The target is aspartate kinase from Chthonomonas, possibly a single domain of it.

Target sequence: MHKVTADAITMDQATSPSSSEPSRARDVFYERERGVYALRILRDVAHAVVRFPKADSRTDAIQNLFNTVAKAGIPLFLIKLHRSSVTFALAGAYLDRAAEVLQTAGYDVSTRRDLAMVTVVASSMREMAGIMVDIADALYEAGARIYEAGDSHDTVQCLIEADRVPAAIEQLCKVFHLDKSAIHEEHLPIQELPS

Starting minibinder sequence: GIEEDIEALKTFFKKLSGFKNEKAQQIIALFSSFFQRFLKMESDDGYFSLKDFKEEFFGNPENMKKFIKSLKKRLDPEELKEMLKIIKEFLSQ

The two are predicted to dock like this:
Amino acid sequence: MHKVTADAITMDQATSPSSSEPSRARDVFYERERGVYALRILRDVAHAVVRFPKADSRTDAIQNLFNTVAKAGIPLFLIKLHRSSVTFALAGAYLDRAAEVLQTAGYDVSTRRDLAMVTVVASSMREMAGIMVDIADALYEAGARIYEAGDSHDTVQCLIEADRVPAAIEQLCKVFHLDKSAIHEEHLPIQELPS
Amino acid sequence: GIEEDIEALKTFFKKLSGFKNEKAQQIIALFSSFFQRFLKMESDDGYFSLKDFKEEFFGNPENMKKFIKSLKKRLDPEELKEMLKIIKEFLSQ
């Protein structure tokens, strides 16, 4: 399915060719078990669950949903297609407009605001299973529910409640032995929409 | 063949996704995301091996131990028994 209208910050970067490099990092860091070196924090994120109208075919409902959002100029990311719904994340600034245009188009829309995306950045994919367990456990200890998960080239993205971000950072830094210099704030470009 | 291996992997994640335990579904969601990415990479190369997936996911005994320990935090004993049965059946293929 499409990354339609989404100038998604992560979805177009799924590649893995870098493992063919000389592996000098692996030779030098043979005690390195995780490869996690950074956290990226994207704030003011919202989540939507958009349920298809009963009368529409699934194909038509999906097409119309993305056409509606694209026509409104709303970037989406973390897009997941389900049997009878689509879920996605977006900048919080777009949430009310997205809900309005989709509800007007006949969709049942459930939303949640005040989320953040925490992205864990790793240099090695060979230990991804262990990294994923460590992420899940760190977020569990932080009391952070994961609303969506995604991954790209060398990242794992977790959508969590914004008020859990400080605890999540603390637990992730503890698990991956990161200091404050590894934490980076991100911003989505937000285009002003015609009113 | 590749088709049987893909079907086995789909069956595995379908069984895991059937659990109604929200805490367990959080860790399953992360692994499901990795599964989709792994399958896409192997499909682009025209090759997929269940053996390679098992090595990537469970090839490090310490990662398996971590995974089981994490499940114990999230599942009651009956749920854990069922989950371990699913994992054992998958690994025995």

All structures and binding changes described here are computational predictions, not observations.

The first design, F34M+F57A+R74L+S92N, has a large predicted cost for complex formation. In the starting binder, our incumbent, Phe34 on helix 2 rests against target Met128 and Met132. Binder Arg74 on helix 4 pairs with target Asp137, hydrogen-bonds to the Ala136 backbone and lies against Tyr140. Binder Phe57 only grazes the target, and Ser92 has no lasting contact. The variant cannot be placed reliably. Leucine cannot make arginine's polar bonds, a plausible cause, though the four substitutions are not separated.

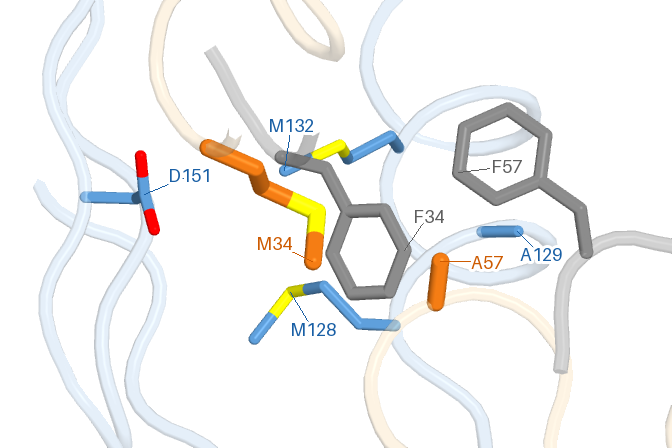
F34M and F57A near target Met128, Ala129, Met132 and Asp151, with old side chains gray, new ones orange and target residues blue. In every panel, a dashed line is a polar contact in that particular model; the description keeps to bonds found in a majority of the models.

Under E56S, the interface is predicted to be about as strong as before. Binder Glu56, on helix 3, brushes target Met125, Arg126 and Ala129; serine brushes the last two, and the binder shifts somewhat. Such glancing contacts apparently contribute little, and the incumbent stays.

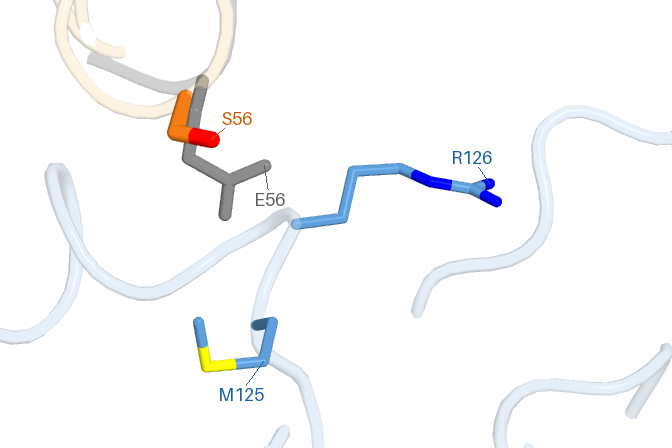
E56S beside target Met125 and Arg126.

The F31K variant is expected to associate far less readily than the incumbent. Binder Phe31, on helix 2, sits against the nonpolar target residues Ala129, Met132 and Val133. With lysine, no dependable binding arrangement emerges, probably because a charge is costly to bury on this patch and the ring's packing is gone.

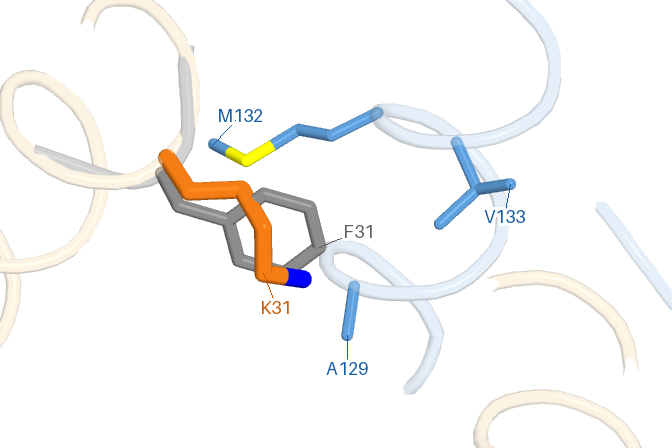
F31K overlaid on the earlier complex, with target Ala129, Met132 and Val133.

Carrying K73V+R74D, the binder is predicted to attach far less firmly. Its Lys73 forms salt bridges with target Asp137 and Glu141, next to the bridge made by Arg74. Valine removes one positive charge and aspartate reverses the other, which likely repels this acidic stretch of target helix. The variant finds no convincing placement.

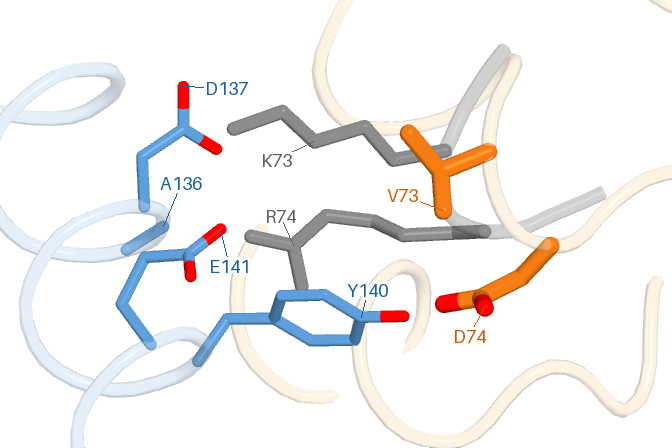
R74D and K73V overlaid on the earlier complex, with target Ala136, Asp137, Tyr140 and Glu141.

With F34W+R37Q+F57I+S70V, computed binding deteriorates relative to the incumbent. Glutamine cannot keep binder Arg37's salt bridge to target Asp151, and valine lacks the hydroxyl with which binder Ser70 bonds to target Asp137. Tryptophan also adds bulk beside the target methionines. The variant's position is uncertain, so no single cause can be assigned.

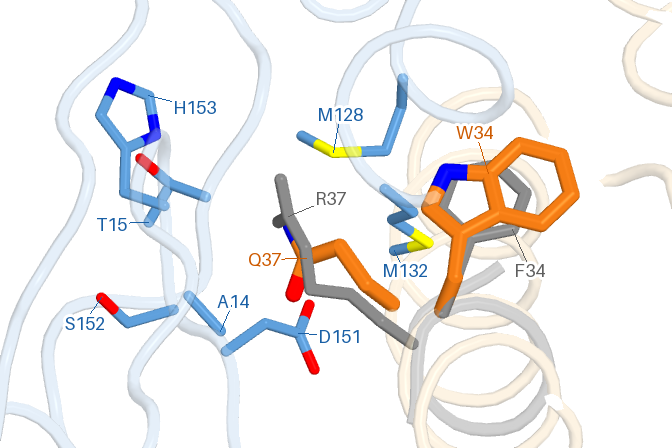
R37Q and F34W overlaid on the earlier complex, with target residues including Met128, Met132, Asp151 and Ser152.

For L30R+F57S, the prediction is a large loss in affinity. Binder Leu30, on helix 2, nestles against target Met132 and Ala136, a surface ill suited to a long, charged arginine. That mismatch seems likelier to matter than the loss of Phe57's light touch, but the variant gives no trustworthy complex to check.

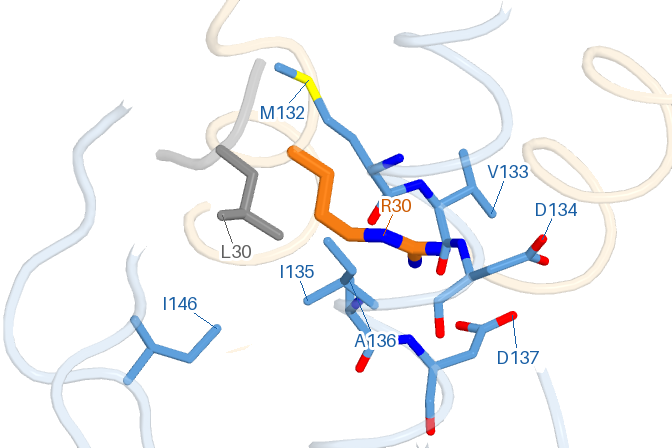
L30R overlaid on the earlier complex, with target residues including Met132, Ile135, Ala136 and Ile146.

The modelled consequence of K73R+R74L is a loss in complex formation, again with no settled placement. Binder position 73 stays positive, while position 74 loses its ability to bond with target Asp137 and the Ala136 backbone. One charge here apparently cannot stand in for the original pair.

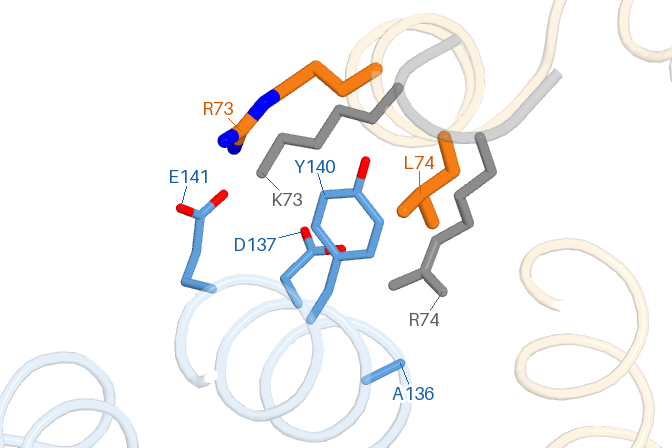
R74L and K73R overlaid on the earlier complex, with target Ala136, Asp137, Tyr140 and Glu141.

Under F57K+K73A+R74G, the predicted interface becomes weaker, and its geometry is unresolved. The binder gives up both charges facing target Asp137 and Glu141, and glycine may also loosen helix 4. Every design that replaces Arg74 has fared worse, although each has carried other substitutions. The starting binder remains the incumbent.

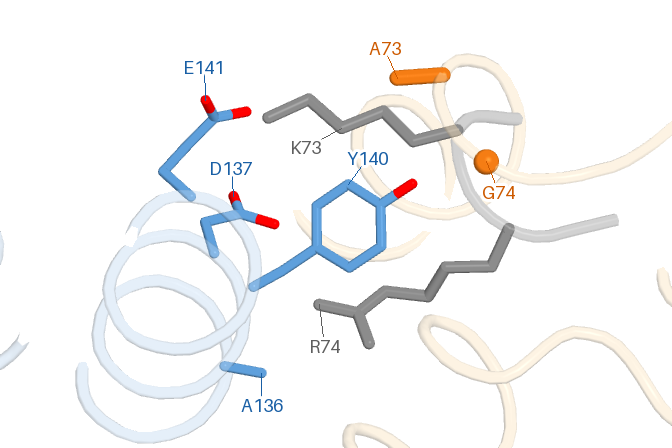
R74G and K73A near target Ala136, Asp137, Tyr140 and Glu141.

The Q26N variant is expected to associate far more readily. Binder Gln26, on helix 2, simply leans on target Ile146. Asparagine, one methylene shorter, keeps that contact, adds Ala136, and hydrogen-bonds to the backbone of Ala144 and Ile146 in a target loop. The binder shifts, bringing its Ala29 against Ile146. It loses the salt bridges from its Glu22 to target Arg145 and its Lys73 to target Glu141, as well as its Arg37 bond to the target's Ser152 backbone. A short amide fitted to the loop seems to outweigh these losses, and this design becomes the incumbent.

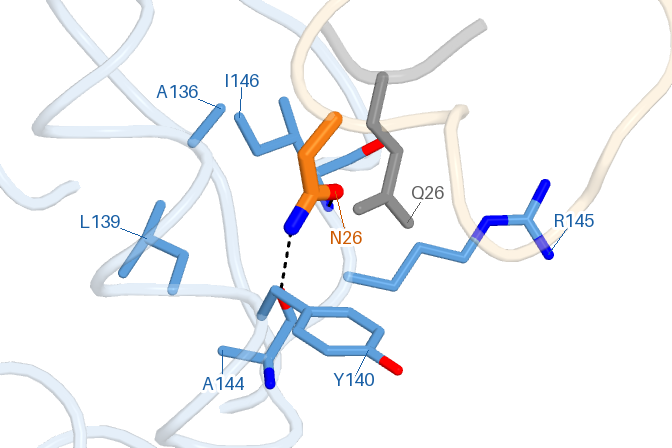
Q26N among target Ala136, Leu139, Tyr140, Ala144, Arg145 and Ile146.

Carrying K23R+F67L, the binder is predicted to attach more firmly. Its Arg23 lies against target Tyr140, as lysine did, and its Leu67 meets target Val133, as phenylalanine did. Arginine's flat guanidinium group can suit an aromatic ring, but the unchanged partners do not explain the gain. Both substitutions are carried forward.

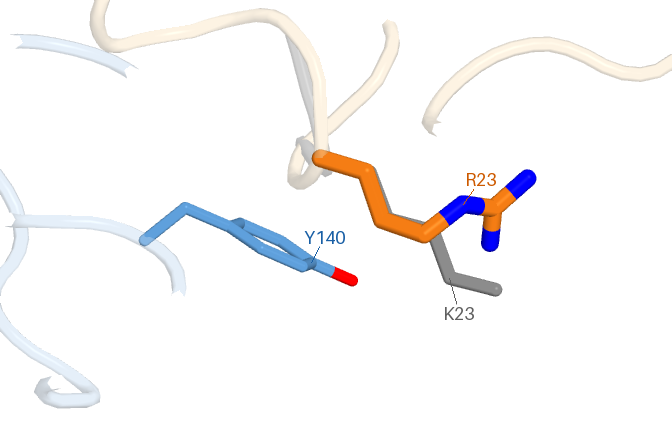
K23R beside target Tyr140.

With F34R, computed binding stays essentially level with the incumbent. Arginine preserves the packing on target Met128 and Met132, presumably through its aliphatic stem, and adds a salt bridge to Asp151. Meanwhile, binder Ser33 loses its hydrogen bond to target Lys80. The two effects may cancel, and the substitution is not retained.

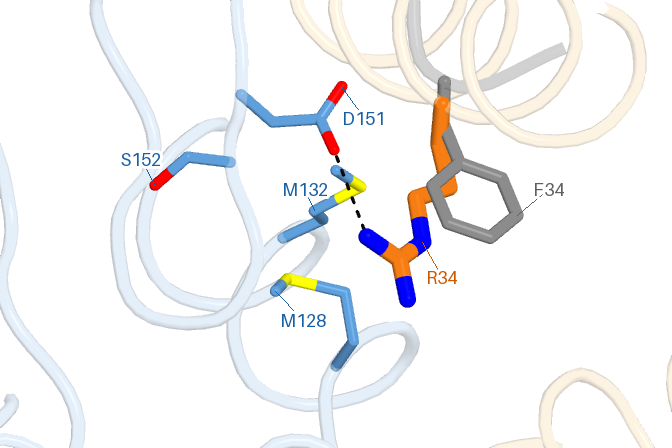
F34R with target Met128, Met132, Asp151 and Ser152.

For F13V+S33N+F34R, the prediction is a gain in affinity. Binder Arg34 again spans the methionines and Asp151. Binder Ser33 bonded to target Lys80 and the Ala149 backbone; Asn33 bonds to Lys80 and Asp151 while resting on Ala149 and Gly150. An amide both accepts and donates hydrogen bonds, so it may suit these opposite charges and complement Arg34. Binder Ile27 and Phe57 lose contact with target Val133 and Ala129, respectively. Position 13, on helix 1, has no persistent target contact, though an indirect effect is possible. All three substitutions enter the incumbent.

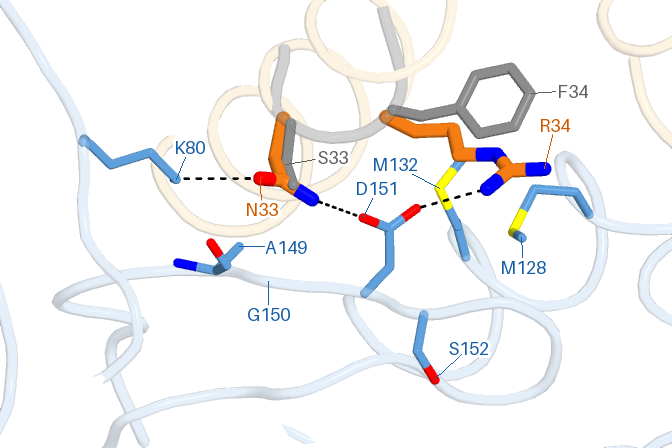
S33N and F34R, with the old binder overlaid on the new complex, near target residues including Lys80, Met132, Ala149 and Asp151.

Q25M+F31W+R34S+L67G brings a large predicted loss in complex formation. The binder shifts, and contacts thin at all four positions. Its Met25 lacks glutamine's hydrogen bond to the target's Ile146 backbone. Its Trp31, despite being larger, keeps only Met132 of the three target residues phenylalanine covered. Binder Ser34 leaves target Met128 and trades the Asp151 salt bridge for a hydrogen bond, while Gly67 scarcely reaches target Val133. Binder Ile27 regains Val133, evidently too little to compensate.

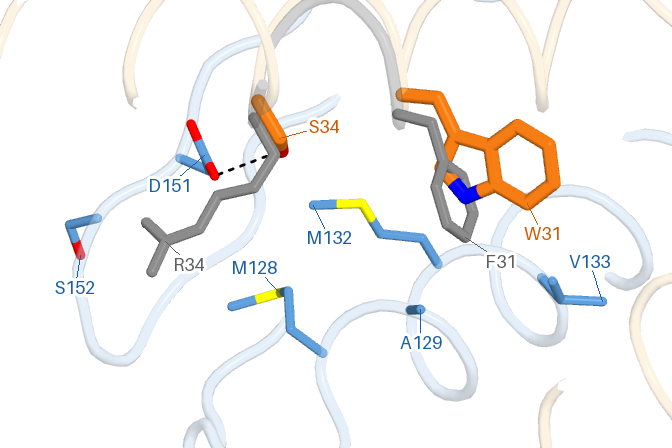
R34S and F31W near target Met128, Ala129, Met132, Val133, Asp151 and Ser152.

Under Q36E+M41E+K73R+E89D, the modelled interface becomes stronger. In the incumbent, binder Lys73 no longer holds any steady contact, whereas Arg73 forms salt bridges with target Asp137 and Glu141, this time with Arg74 intact. Arginine's reach and broad charged tip offer a likely explanation. The other three positions make no stable target contact before or after, but may act indirectly. This design becomes the incumbent.

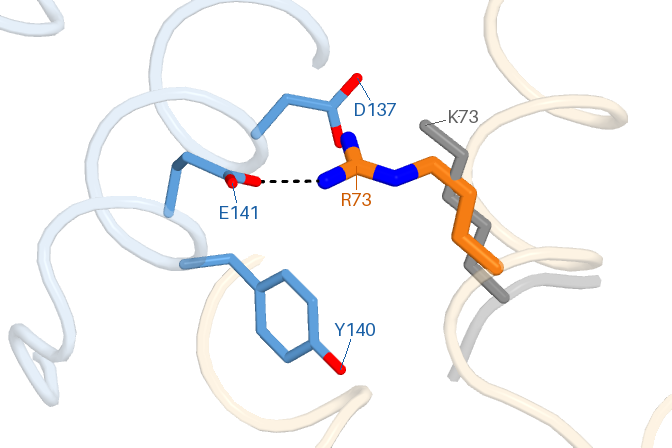
K73R with target Asp137, Tyr140 and Glu141.

The I27V variant is expected to associate less readily. Binder position 27 still touches target Ala136, but with one carbon fewer. On helix 4, binder Arg73 loses its salt bridge to target Asp137, although Arg74 packs more closely on that residue. The smaller side chain may subtly alter how the binder sits, and isoleucine is kept.

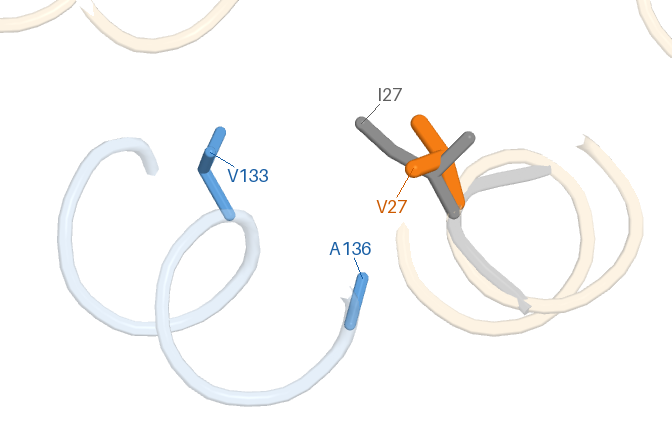
I27V beside target Val133 and Ala136.

The best design overall is therefore F13V+K23R+Q26N+S33N+F34R+Q36E+M41E+F67L+K73R+E89D. It is predicted to bind far better than the starting binder, with a confidently modelled interface.

Final sequence: GIEEDIEALKTFVKKLSGFKNERAQNIIALFSNRFERFLKEESDDGYFSLKDFKEEFFGNPENMKKLIKSLKRRLDPEELKEMLKIIKDFLSQ

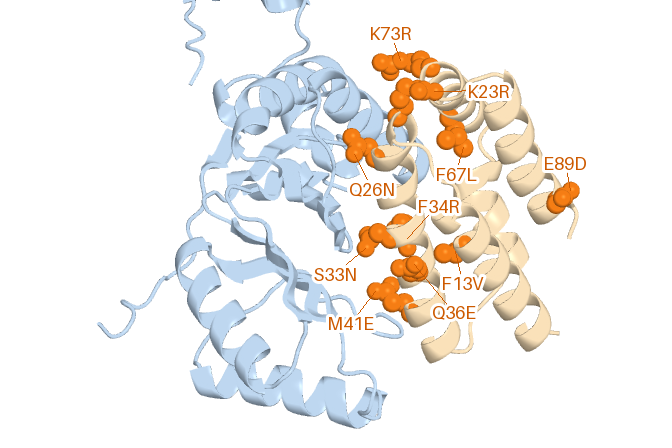
The final complex, with the target pale blue, the binder pale orange and side chains that differ from the start shown as orange spheres.

The predictions favor a binder whose helices 2 and 4 lay a nonpolar center, bordered by well-matched polar groups, against the target. Binder Ile27, Leu30, Phe31 and Leu67 cover the target patch formed by Ala129, Met132, Val133 and Ala136. At one border, binder Asn26, which gives the clearest single gain, joins Gln25 in bonding to the target backbone around Ile146, while binder Arg23 lies on target Tyr140. Binder Asn33 links target Lys80 and Asp151, and binder Arg34 and Arg37 also pair with Asp151. On helix 4, the predictions favor arginines at 73 and 74 facing target Asp137 and Glu141, supported by binder Ser70 at Asp137 and Lys66 at Asp134.

They disfavor charge at binder position 31 and a smaller side chain at 27. On the weaker evidence of combined substitutions, they also disfavor charge at 30, tryptophan at 31, very small residues at 34 or 67, and any replacement of Arg74.